Designing a minibinder against the flagellar protein FliT

A single tryptophan, the only one in the target sequence, sits at one end of a long, mostly helical site where greasy side chains mix with arginines and aspartates. The target is the flagellar protein FliT from a Rhodocyclaceae bacterium. Every structure and binding verdict here comes from computation, not measurement.

Target sequence: MPGSDLLHRFEDMATVSRRMVEAAQANAWDELLSLNDDLVRQREAIAALPPTGAAQLPIPQQARIGTLIREMQGHDHRIREVVGPMRDSLRDLLARKDRSLDLDRTYGAFRQSR

Starting binder: MKKKRELRLEYLEAESERLDEKTEEIMESNPNLTESEYIDIADNVLRLFKEFARIVREEMEEEEE

Backbone model:
Amino acid sequence: MPGSDLLHRFEDMATVSRRMVEAAQANAWDELLSLNDDLVRQREAIAALPPTGAAQLPIPQQARIGTLIREMQGHDHRIREVVGPMRDSLRDLLARKDRSLDLDRTYGAFRQSR
Amino acid sequence: MKKKRELRLEYLEAESERLDEKTEEIMESNPNLTESEYIDIADNVLRLFKEFARIVREEMEEEEE
């Protein structure tokens, strides 16, 4: 039985968020929503941990958690990049007056999948 | 409609940047974070995923219409 619940929770969260990126990239939106439910449950478990009264975590655990946090921030940015084309593609086409985009004909077909 | 959806995505993008900045400030300004502070950081990060998932769910429901 591992002794650090907080570190294990962050490891699990980072794993789930990585899978969310993979789901978004594969357009597996149902799976992404299911993974988000898992992430919310892990956050609830972290919030339920008893406070340790400002006790310091060992330095290696702090470093590891910091790495995991930055990984999750990167996953959030990656997921938003996937959705960004849905939001920005219309704006890009209207703002790009160069008329050299072959993607214009595929966008104009009212894309339902990619 | 699509305009309302676009405004929600813009709000989420701005909120994501604000929460990322807050997380960075917490981690940089205090080399010895408590478990409570790590919980706050986790909450900020998870909120972004939750709000994104909400938009995805609404997009999927609109496609069914």

The binder has 65 residues and meets the target through two helices and the loop between them. Every substitution is made in the binder, and each mutant is compared with the parent, the best design so far.

Mutant 1. Binder Pro31, in the loop, only grazes target Gln62. How would binding shift on changing proline 31 to histidine? Prediction: it would likely weaken. His31 also just grazes Gln62, and binder Glu35 gains a backbone hydrogen bond to target Ala55. The contacts do not explain the loss; perhaps proline's rigidity helps shape the loop. The parent stays.

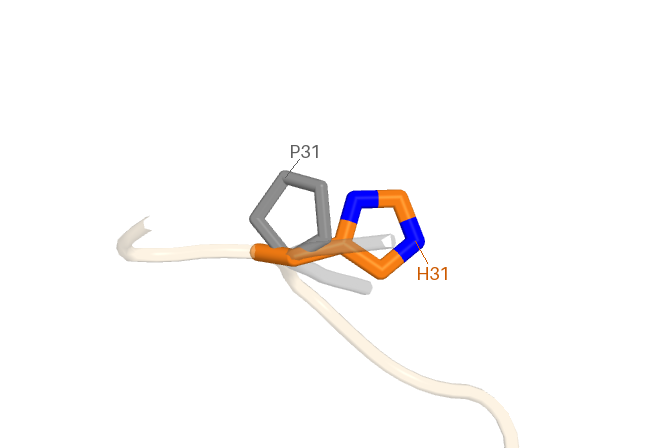
Proline 31 to histidine, with the old side chain gray and the new one orange; target residues, blue in the close-ups, are too distant to appear here. Throughout, dashed lines are the polar contacts of just the one model drawn; only those that persist from model to model count as bonds in the text.

Mutant 2. Binder Phe49, on the second helix, nestles among target Ser17, Met20, Leu39, His75, Asp76 and Ile79. Does phenylalanine 49 to isoleucine make a weaker or stronger partner? Prediction: much weaker, it appears. No reliable binding arrangement emerges. Isoleucine is greasy too, but a short, branched chain probably cannot fill a pocket that suits a flat ring. Phe49 is kept.

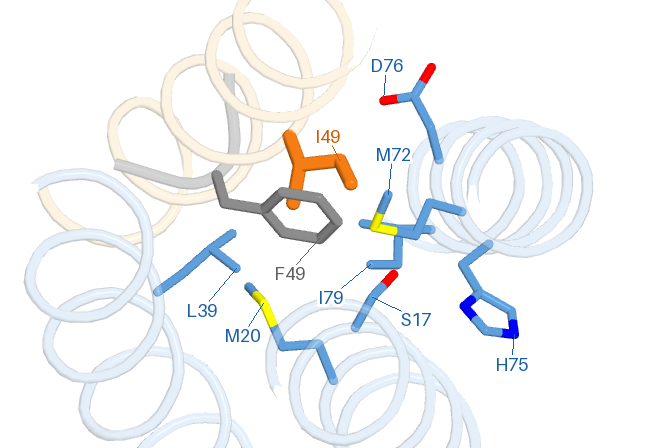
Phenylalanine 49 to isoleucine, amid target Ser17, Met20, Leu39, His75, Asp76 and Ile79.

Mutant 3. A turn further along, binder Ala53 rests against target Asn36. Would alanine 53 to leucine compromise the binder's hold? Prediction: yes, likely severely. The mutant cannot be placed on the target with confidence. The helices may approach so closely here that little more than a methyl group fits. Ala53 remains.

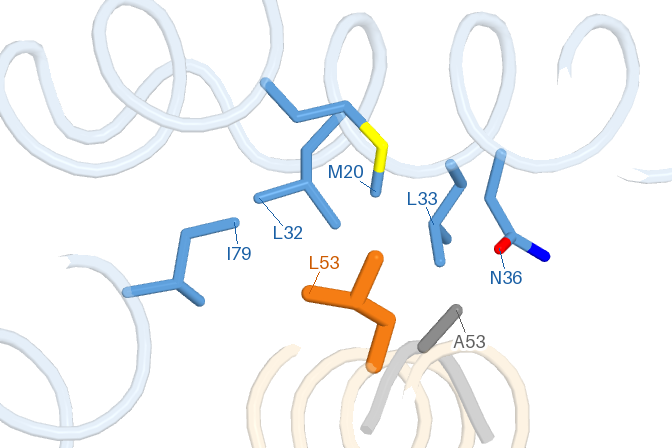
Alanine 53 to leucine, laid onto the earlier design's pose, near target Leu32, Leu33 and Asn36.

Mutant 4. On the second helix, binder Glu35 touches target Leu6, Thr52 and Leu57, binder Asp43 forms a salt bridge with target Arg43, and binder Arg57 lies against target Leu33. Take glutamate 35 to threonine, aspartate 43 to tryptophan and arginine 57 to leucine. Which word fits the binding, stronger or weaker? Prediction: weaker, by a wide margin. The complex is left uncertain. A bulky tryptophan could crowd target Arg43, but the three effects cannot be separated, and none is kept.

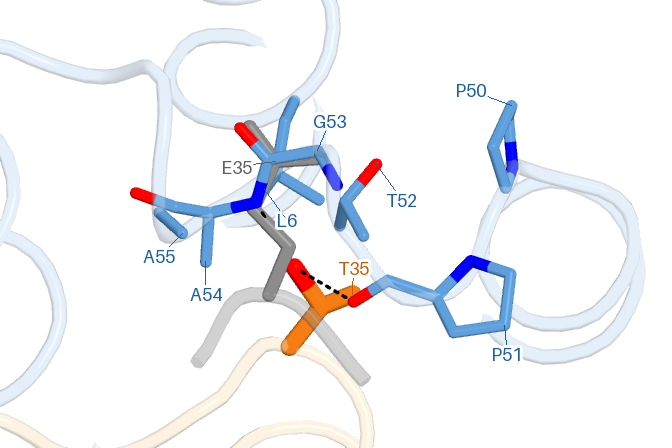
Glutamate 35 to threonine, near target Leu6, Pro51, Thr52 and Ala54.

Mutant 5. Binder Glu13, on the first helix, makes a salt bridge with target Arg87. Would a mutant with glutamate 13 to arginine outcompete the parent? Prediction: plausibly not; they look evenly matched. Arg13 finds no lasting partner and the binder shifts, bringing its Arg5 near the like-charged target Arg91 and its Val56 onto target Val83. The salt bridge seems dispensable, as exposed ones often are. The parent stands.

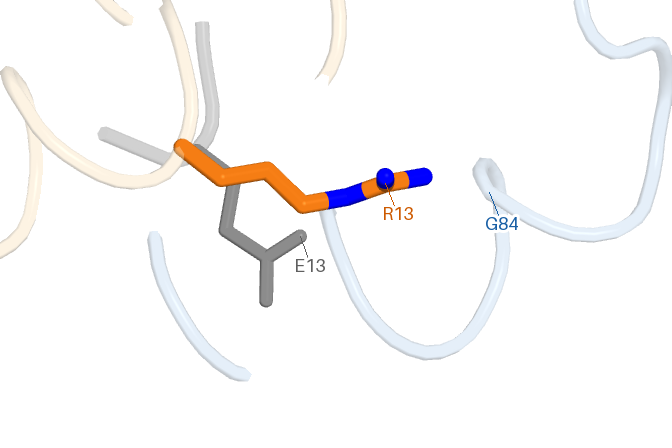
Glutamate 13 to arginine, with the old binder laid onto the new pose, near target Gly84.

Mutant 6. Binder Glu24, on the first helix, brushes target Arg70 and Gln73; binder Asn32, in the loop, touches target Gln56; and binder Phe49 occupies its pocket. Can you tell how binding shifts, if at all, with glutamate 24 to glutamine, asparagine 32 to glycine and phenylalanine 49 to tyrosine? Prediction: it shifts sharply downward. No dependable complex results. Tyrosine's hydroxyl may not fit the pocket, and glycine may loosen the loop, but neither is tested alone. All three are dropped.

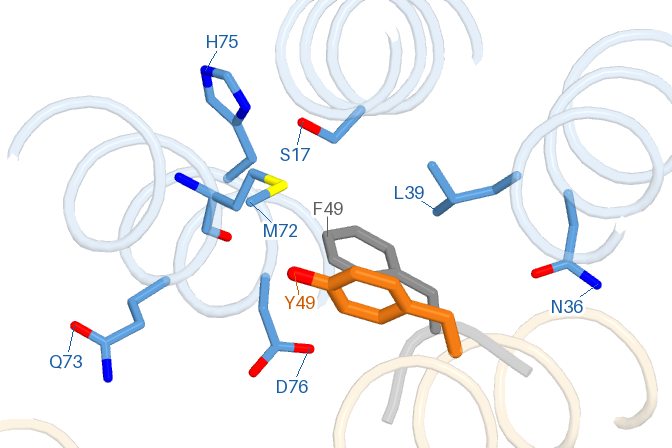
Phenylalanine 49 to tyrosine, laid onto the earlier design's pose, among target Ser17, Leu39, Met72, His75 and Asp76.

Mutant 7. Binder Asp20, on the first helix, hydrogen bonds to target His77, and binder Ala53 meets target Asn36. What would aspartate 20 to glutamine with alanine 53 to asparagine do to binding? Prediction: it would likely weaken greatly. The binder's placement becomes doubtful. Crowding at position 53 would agree with mutant 3, though disturbing the bond to His77 could also matter. The parent is unchanged.

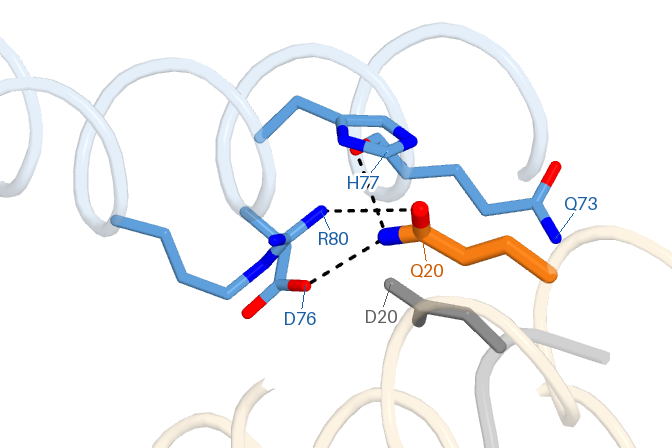
Aspartate 20 to glutamine, facing target Gln73, Asp76, His77 and Arg80.

Mutant 8. Binder Glu24 lightly touches target Arg70 and Gln73, while binder Phe52, on the second helix, presses against target Leu32, Ile79 and Val83. With glutamate 24 to glutamine and phenylalanine 52 to alanine, is the binder a weaker or stronger partner? Prediction: weaker, it appears. Gln24 only skims Gln73 and Ala52 hardly reaches Ile79; binder Thr34 and Glu35 also lose target Ala54 and Leu57, respectively. Uncovering a greasy patch is the likelier cause, though it is not isolated. Neither substitution is retained.

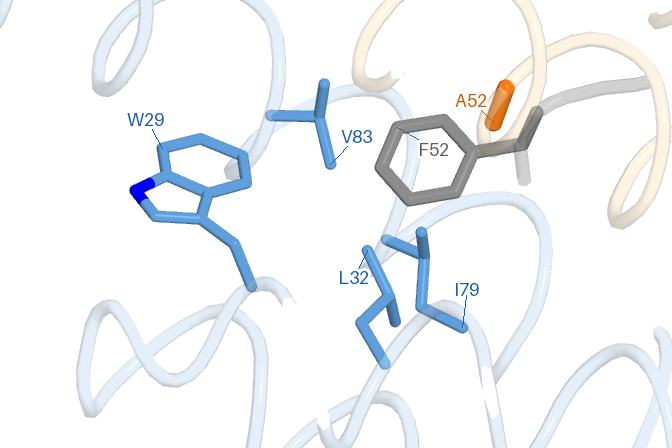
Phenylalanine 52 to alanine, beside target Trp29, Leu32, Ile79 and Val83.

Mutant 9. Binder Leu9, on the first helix, leans on target Arg87, binder Asn32 on target Gln56, and binder Ala53 on target Asn36. Would leucine 9 to isoleucine, asparagine 32 to leucine and alanine 53 to valine compromise the hold? Prediction: yes, probably badly. No trustworthy docking is found. This is another larger residue at position 53, consistent with a tight gap, although the other substitutions may share the blame. The parent stays.

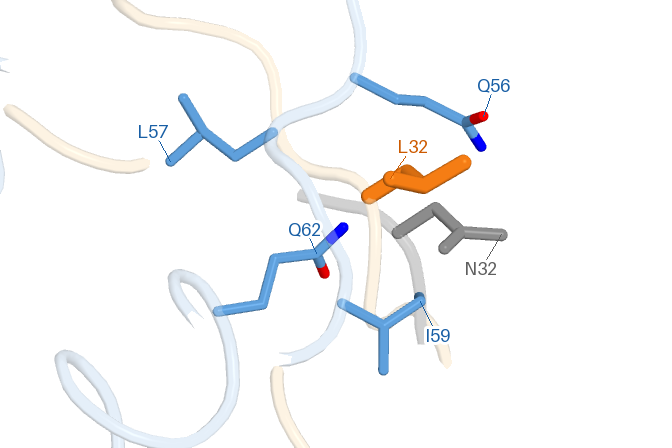
Asparagine 32 to leucine, laid onto the earlier design's pose, near target Gln56, Leu57, Ile59 and Gln62.

Mutant 10. Binder Asp20 bonds to target His77, binder Glu35 touches target Leu6, Thr52 and Leu57, and binder Val56, late in the second helix, sits against target Trp29 and Leu33. Is stronger or weaker the word for binding after aspartate 20 to glycine, glutamate 35 to arginine and valine 56 to leucine? Prediction: far weaker. The geometry of the complex is unresolved. Glycine cannot make the side-chain bond and tends to destabilize helices, but no single cause can be picked out. None carries forward.

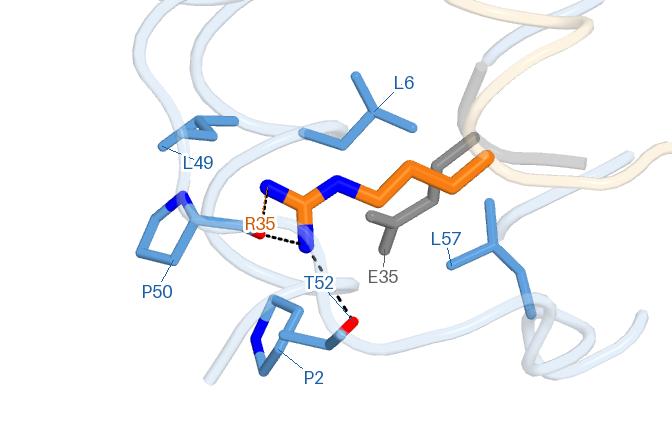
Glutamate 35 to arginine, near target Leu6, Leu49, Pro50, Thr52 and Leu57.

Mutant 11. Binder Leu48, next to Phe49, lies against target Asp76. Would leucine 48 to alanine let the mutant outcompete the parent? Prediction: yes, plausibly it would. Ala48 scarcely touches Asp76. Binder Arg5 and Glu13 now rest on target Arg87 and Arg80, respectively, while binder Asn32 and Thr34 ease away from target Gln56 and Ala54. A large greasy group is a poor neighbor for a carboxylate, and trimming it may let the helices settle. This mutant becomes the parent.

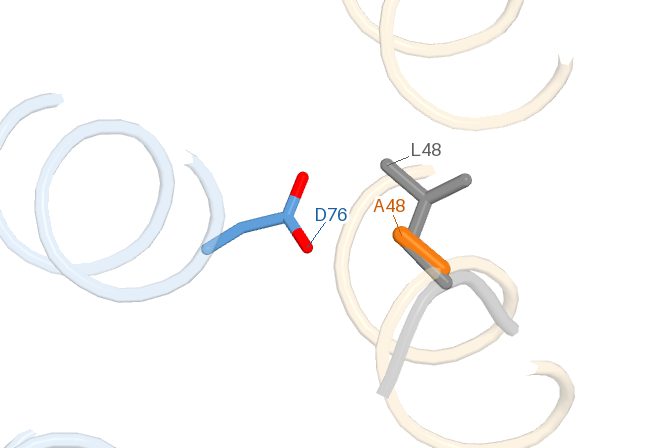
Leucine 48 to alanine, beside target Asp76.

Mutant 12. Binder Ser16, on the first helix, hydrogen bonds to target Asp76, whereas binder Glu64, near the chain's end, has no consistent partner. How does binding shift, if at all, with serine 16 to glycine and glutamate 64 to alanine? Prediction: it shifts steeply downward. Gly16 only brushes target Arg80, Ala64 remains uninvolved, and the binder moves, parting its Arg5 from target Arg87. Losing the serine's hydroxyl and adding helix flexibility seem the likeliest causes, though position 64 changes too. Both are discarded.

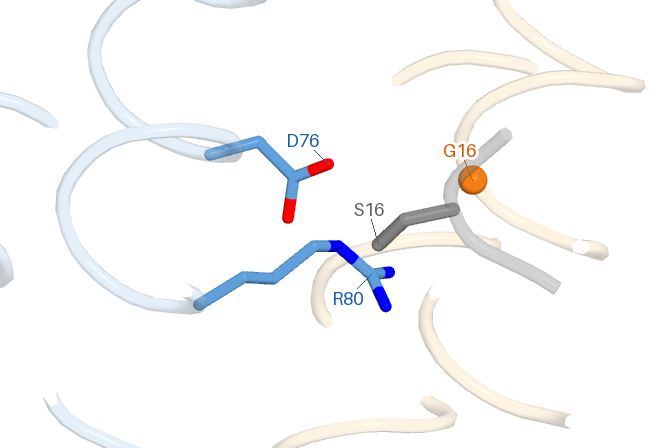
Serine 16 to glycine, opposite target Asp76 and Arg80.

Mutant 13. Binder Ser16 bonds to target Asp76, binder Asn32 skims target Gln56, Ile59 and Gln62, and binder Phe49 fills its pocket. How would binding respond to serine 16 to arginine, asparagine 32 to threonine and phenylalanine 49 to methionine? Prediction: it would likely weaken drastically. No convincing bound structure appears. Arginine could clash with target Arg80, and flexible methionine may mimic a ring poorly, but these effects are entangled. The parent stands.

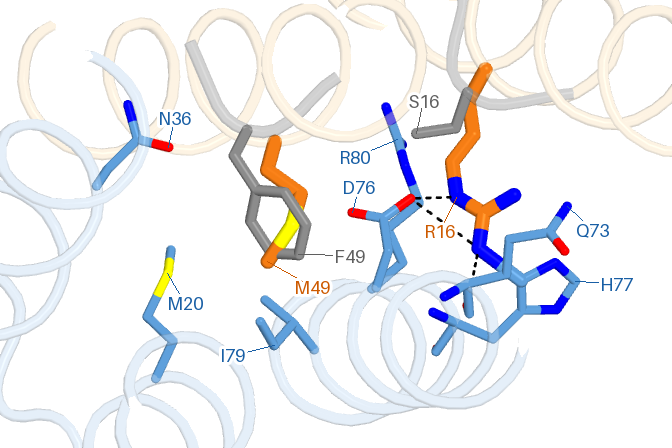
Phenylalanine 49 to methionine and serine 16 to arginine, near target Met20, Asp76, His77, Ile79 and Arg80.

Mutant 14. In the parent, binder Glu13 rests on target Arg80, binder Glu24 forms a salt bridge with target Arg70, and binder Glu35 hydrogen bonds to target Thr52. Do glutamate 13 to histidine, glutamate 24 to aspartate and glutamate 35 to histidine give a weaker or stronger partner? Prediction: stronger, it appears. His13 stays on Arg80, Asp24 bonds to target Gln73, and His35 lies against target Pro51 while bonding to the backbone of target Ile46 and Leu49. Nearby, binder Tyr38, Ile39 and Ala42 trade target Ile69, Ile46 and Phe10 for Ala54, Ala47 and Met13, respectively. Histidine may anchor the start of the second helix, but the credit belongs to the set. All three enter the parent.

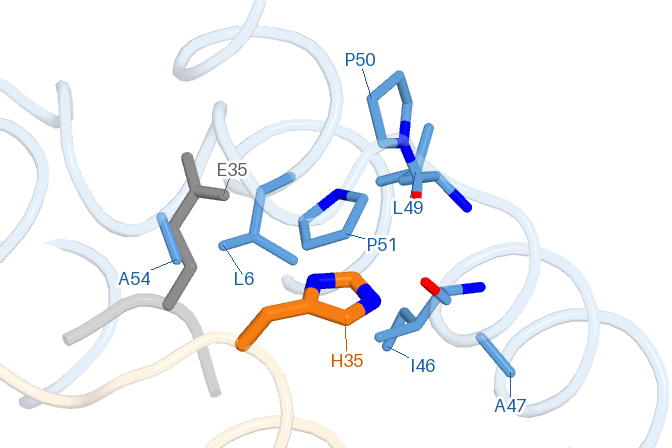
Glutamate 35 to histidine, near target Ile46, Ala47, Leu49 and Pro51.

Mutant 15. Binder His13 now lies along target Arg80. Would histidine 13 to tyrosine compromise the hold? Prediction: yes, it likely would. Tyr13 touches target Arg80 and Arg87 and bonds to the backbone of target Gly84. Binder Met27 gains target Arg70, while binder Leu9 loses target Val83. The added contacts do not account for the decline, a reminder that touching more need not mean fitting better. His13 is kept.

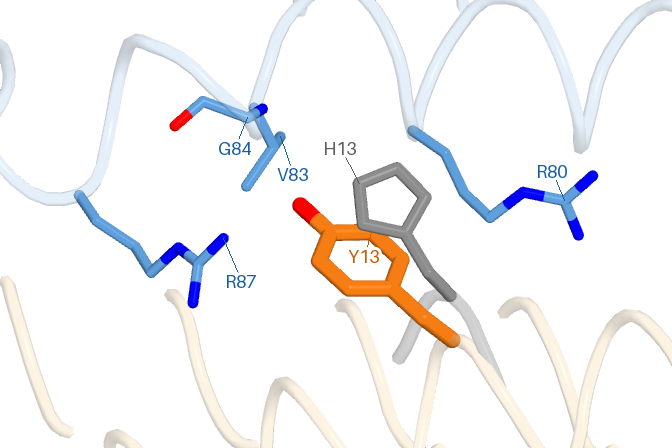
Histidine 13 to tyrosine, beside target Arg80, Val83, Gly84 and Arg87.

Mutant 16. Binder Phe49 still sits among target Ser17, Met20, Leu39, His75, Asp76 and Ile79. Which describes binding after phenylalanine 49 to alanine, stronger or weaker? Prediction: much weaker. Ala49 only grazes target Met20, Asn36, Leu39 and Asp76. Binder Phe52 leaves target Trp29 and Leu32 for Arg80, and binder Met27 picks up target Arg70. The vacated pocket probably disturbs the packing around it; as with isoleucine, the ring's shape seems hard to replace. Phe49 stays.

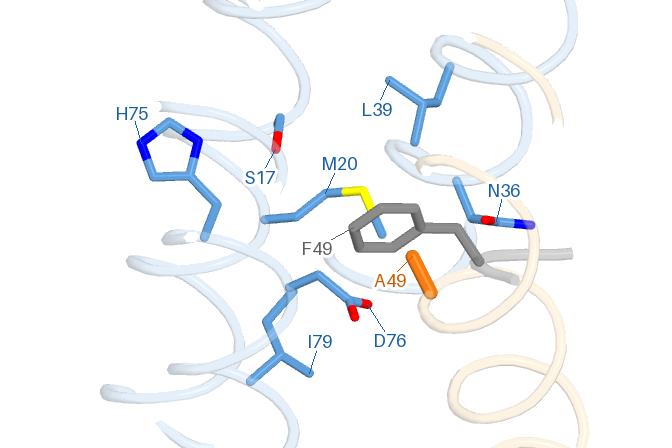
Phenylalanine 49 to alanine, amid target Ser17, Met20, Asn36, Leu39, Asp76 and Ile79.

Mutant 17. On the second helix, binder Ile39 touches target Ala47, and binder Asp43 forms its salt bridge with target Arg43. Would a mutant with isoleucine 39 to valine and aspartate 43 to serine outcompete the parent? Prediction: yes, plausibly. Val39 reaches both target Ile46 and Ala47, Ser43 hydrogen bonds to Arg43, and binder His35 moves its backbone bond from target Ile46 to Ala47. Smaller side chains may seat this stretch more snugly, though their contributions cannot be divided. The pair is adopted into the parent.

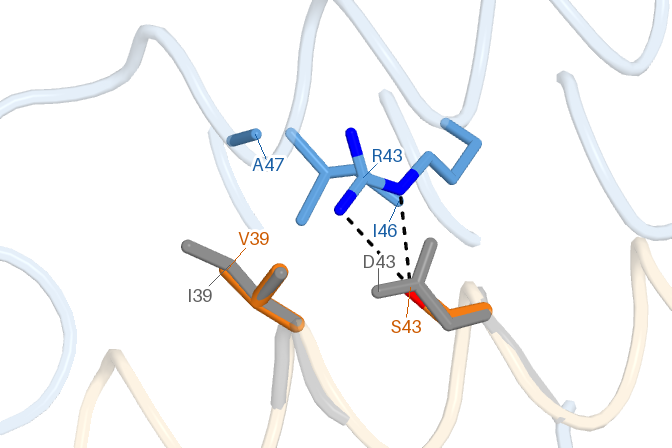
Isoleucine 39 to valine and aspartate 43 to serine, with the old binder laid onto the new pose, beside target Arg43, Ile46 and Ala47.

Mutant 18. Binder Tyr38, early in the second helix, is surrounded by target Leu6, Phe10, Ala54, Leu57 and Ile65. Can you say how binding shifts, if at all, with tyrosine 38 to phenylalanine? Prediction: it shifts far downward. Phe38 keeps the same neighbors, and binder Glu59 gains target Leu90, so the contacts offer no explanation. The hydroxyl apparently matters, although no hydrogen bond is identified for it. Tyr38 is retained.

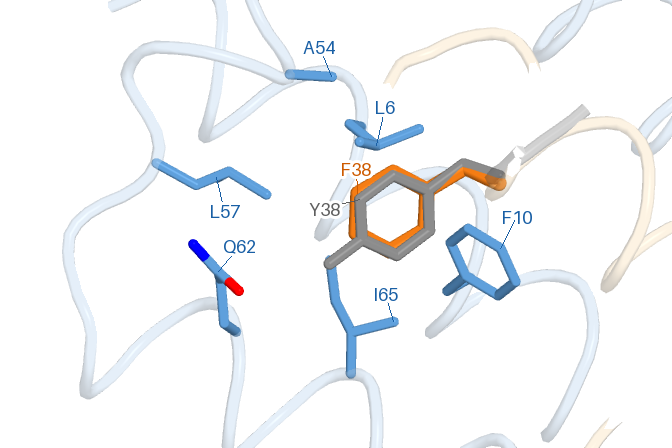
Tyrosine 38 to phenylalanine, among target Leu6, Phe10, Ala54, Leu57, Gln62 and Ile65.

The best design overall is mutant 17, which carries His13, Asp24, His35, Val39, Ser43 and Ala48. Its modelled interface is confident, and it is predicted to bind far better than the starting binder.

Final binder: MKKKRELRLEYLHAESERLDEKTDEIMESNPNLTHSEYVDIASNVLRAFKEFARIVREEMEEEEE

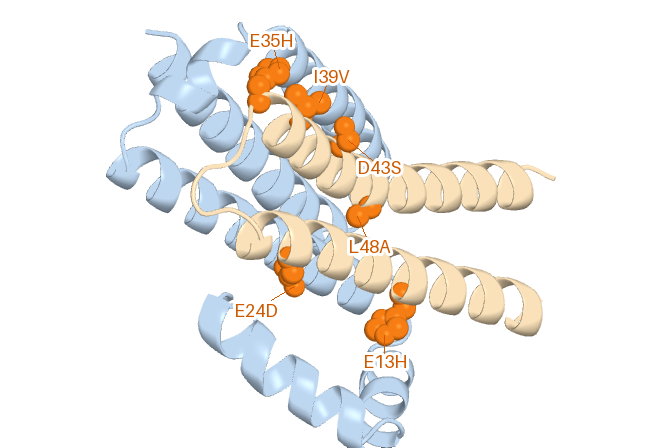
The final complex, with the target pale blue, the binder pale orange and side chains that differ from the start shown as orange spheres.

So what does this target want? The predictions favor a greasy, partly aromatic face on the binder's second helix: phenylalanine at 49 in the pocket by target Met20, Leu39 and Ile79, tyrosine at 38 by target Leu6 and Phe10, and probably phenylalanine at 52 by target Trp29 and Val83. They favor small side chains around these, with alanine at 48 and 53 and, as a pair, valine at 39 and serine at 43.

Along the polar edge, the favored design has binder Ser16 bonding to target Asp76 and Arg80, binder Asp20 to target His77, binder Asp24 to target Arg70 and Gln73, and binder His35 to the backbone of target Ala47, though none of these is tested alone. The predictions argue against replacing Phe49, removing the hydroxyl of Tyr38, enlarging Ala53, or putting histidine at 31 or tyrosine at 13. The starting salt bridges from binder positions 13 and 43 appear expendable, so fit seems a better guide here than charge pairing alone.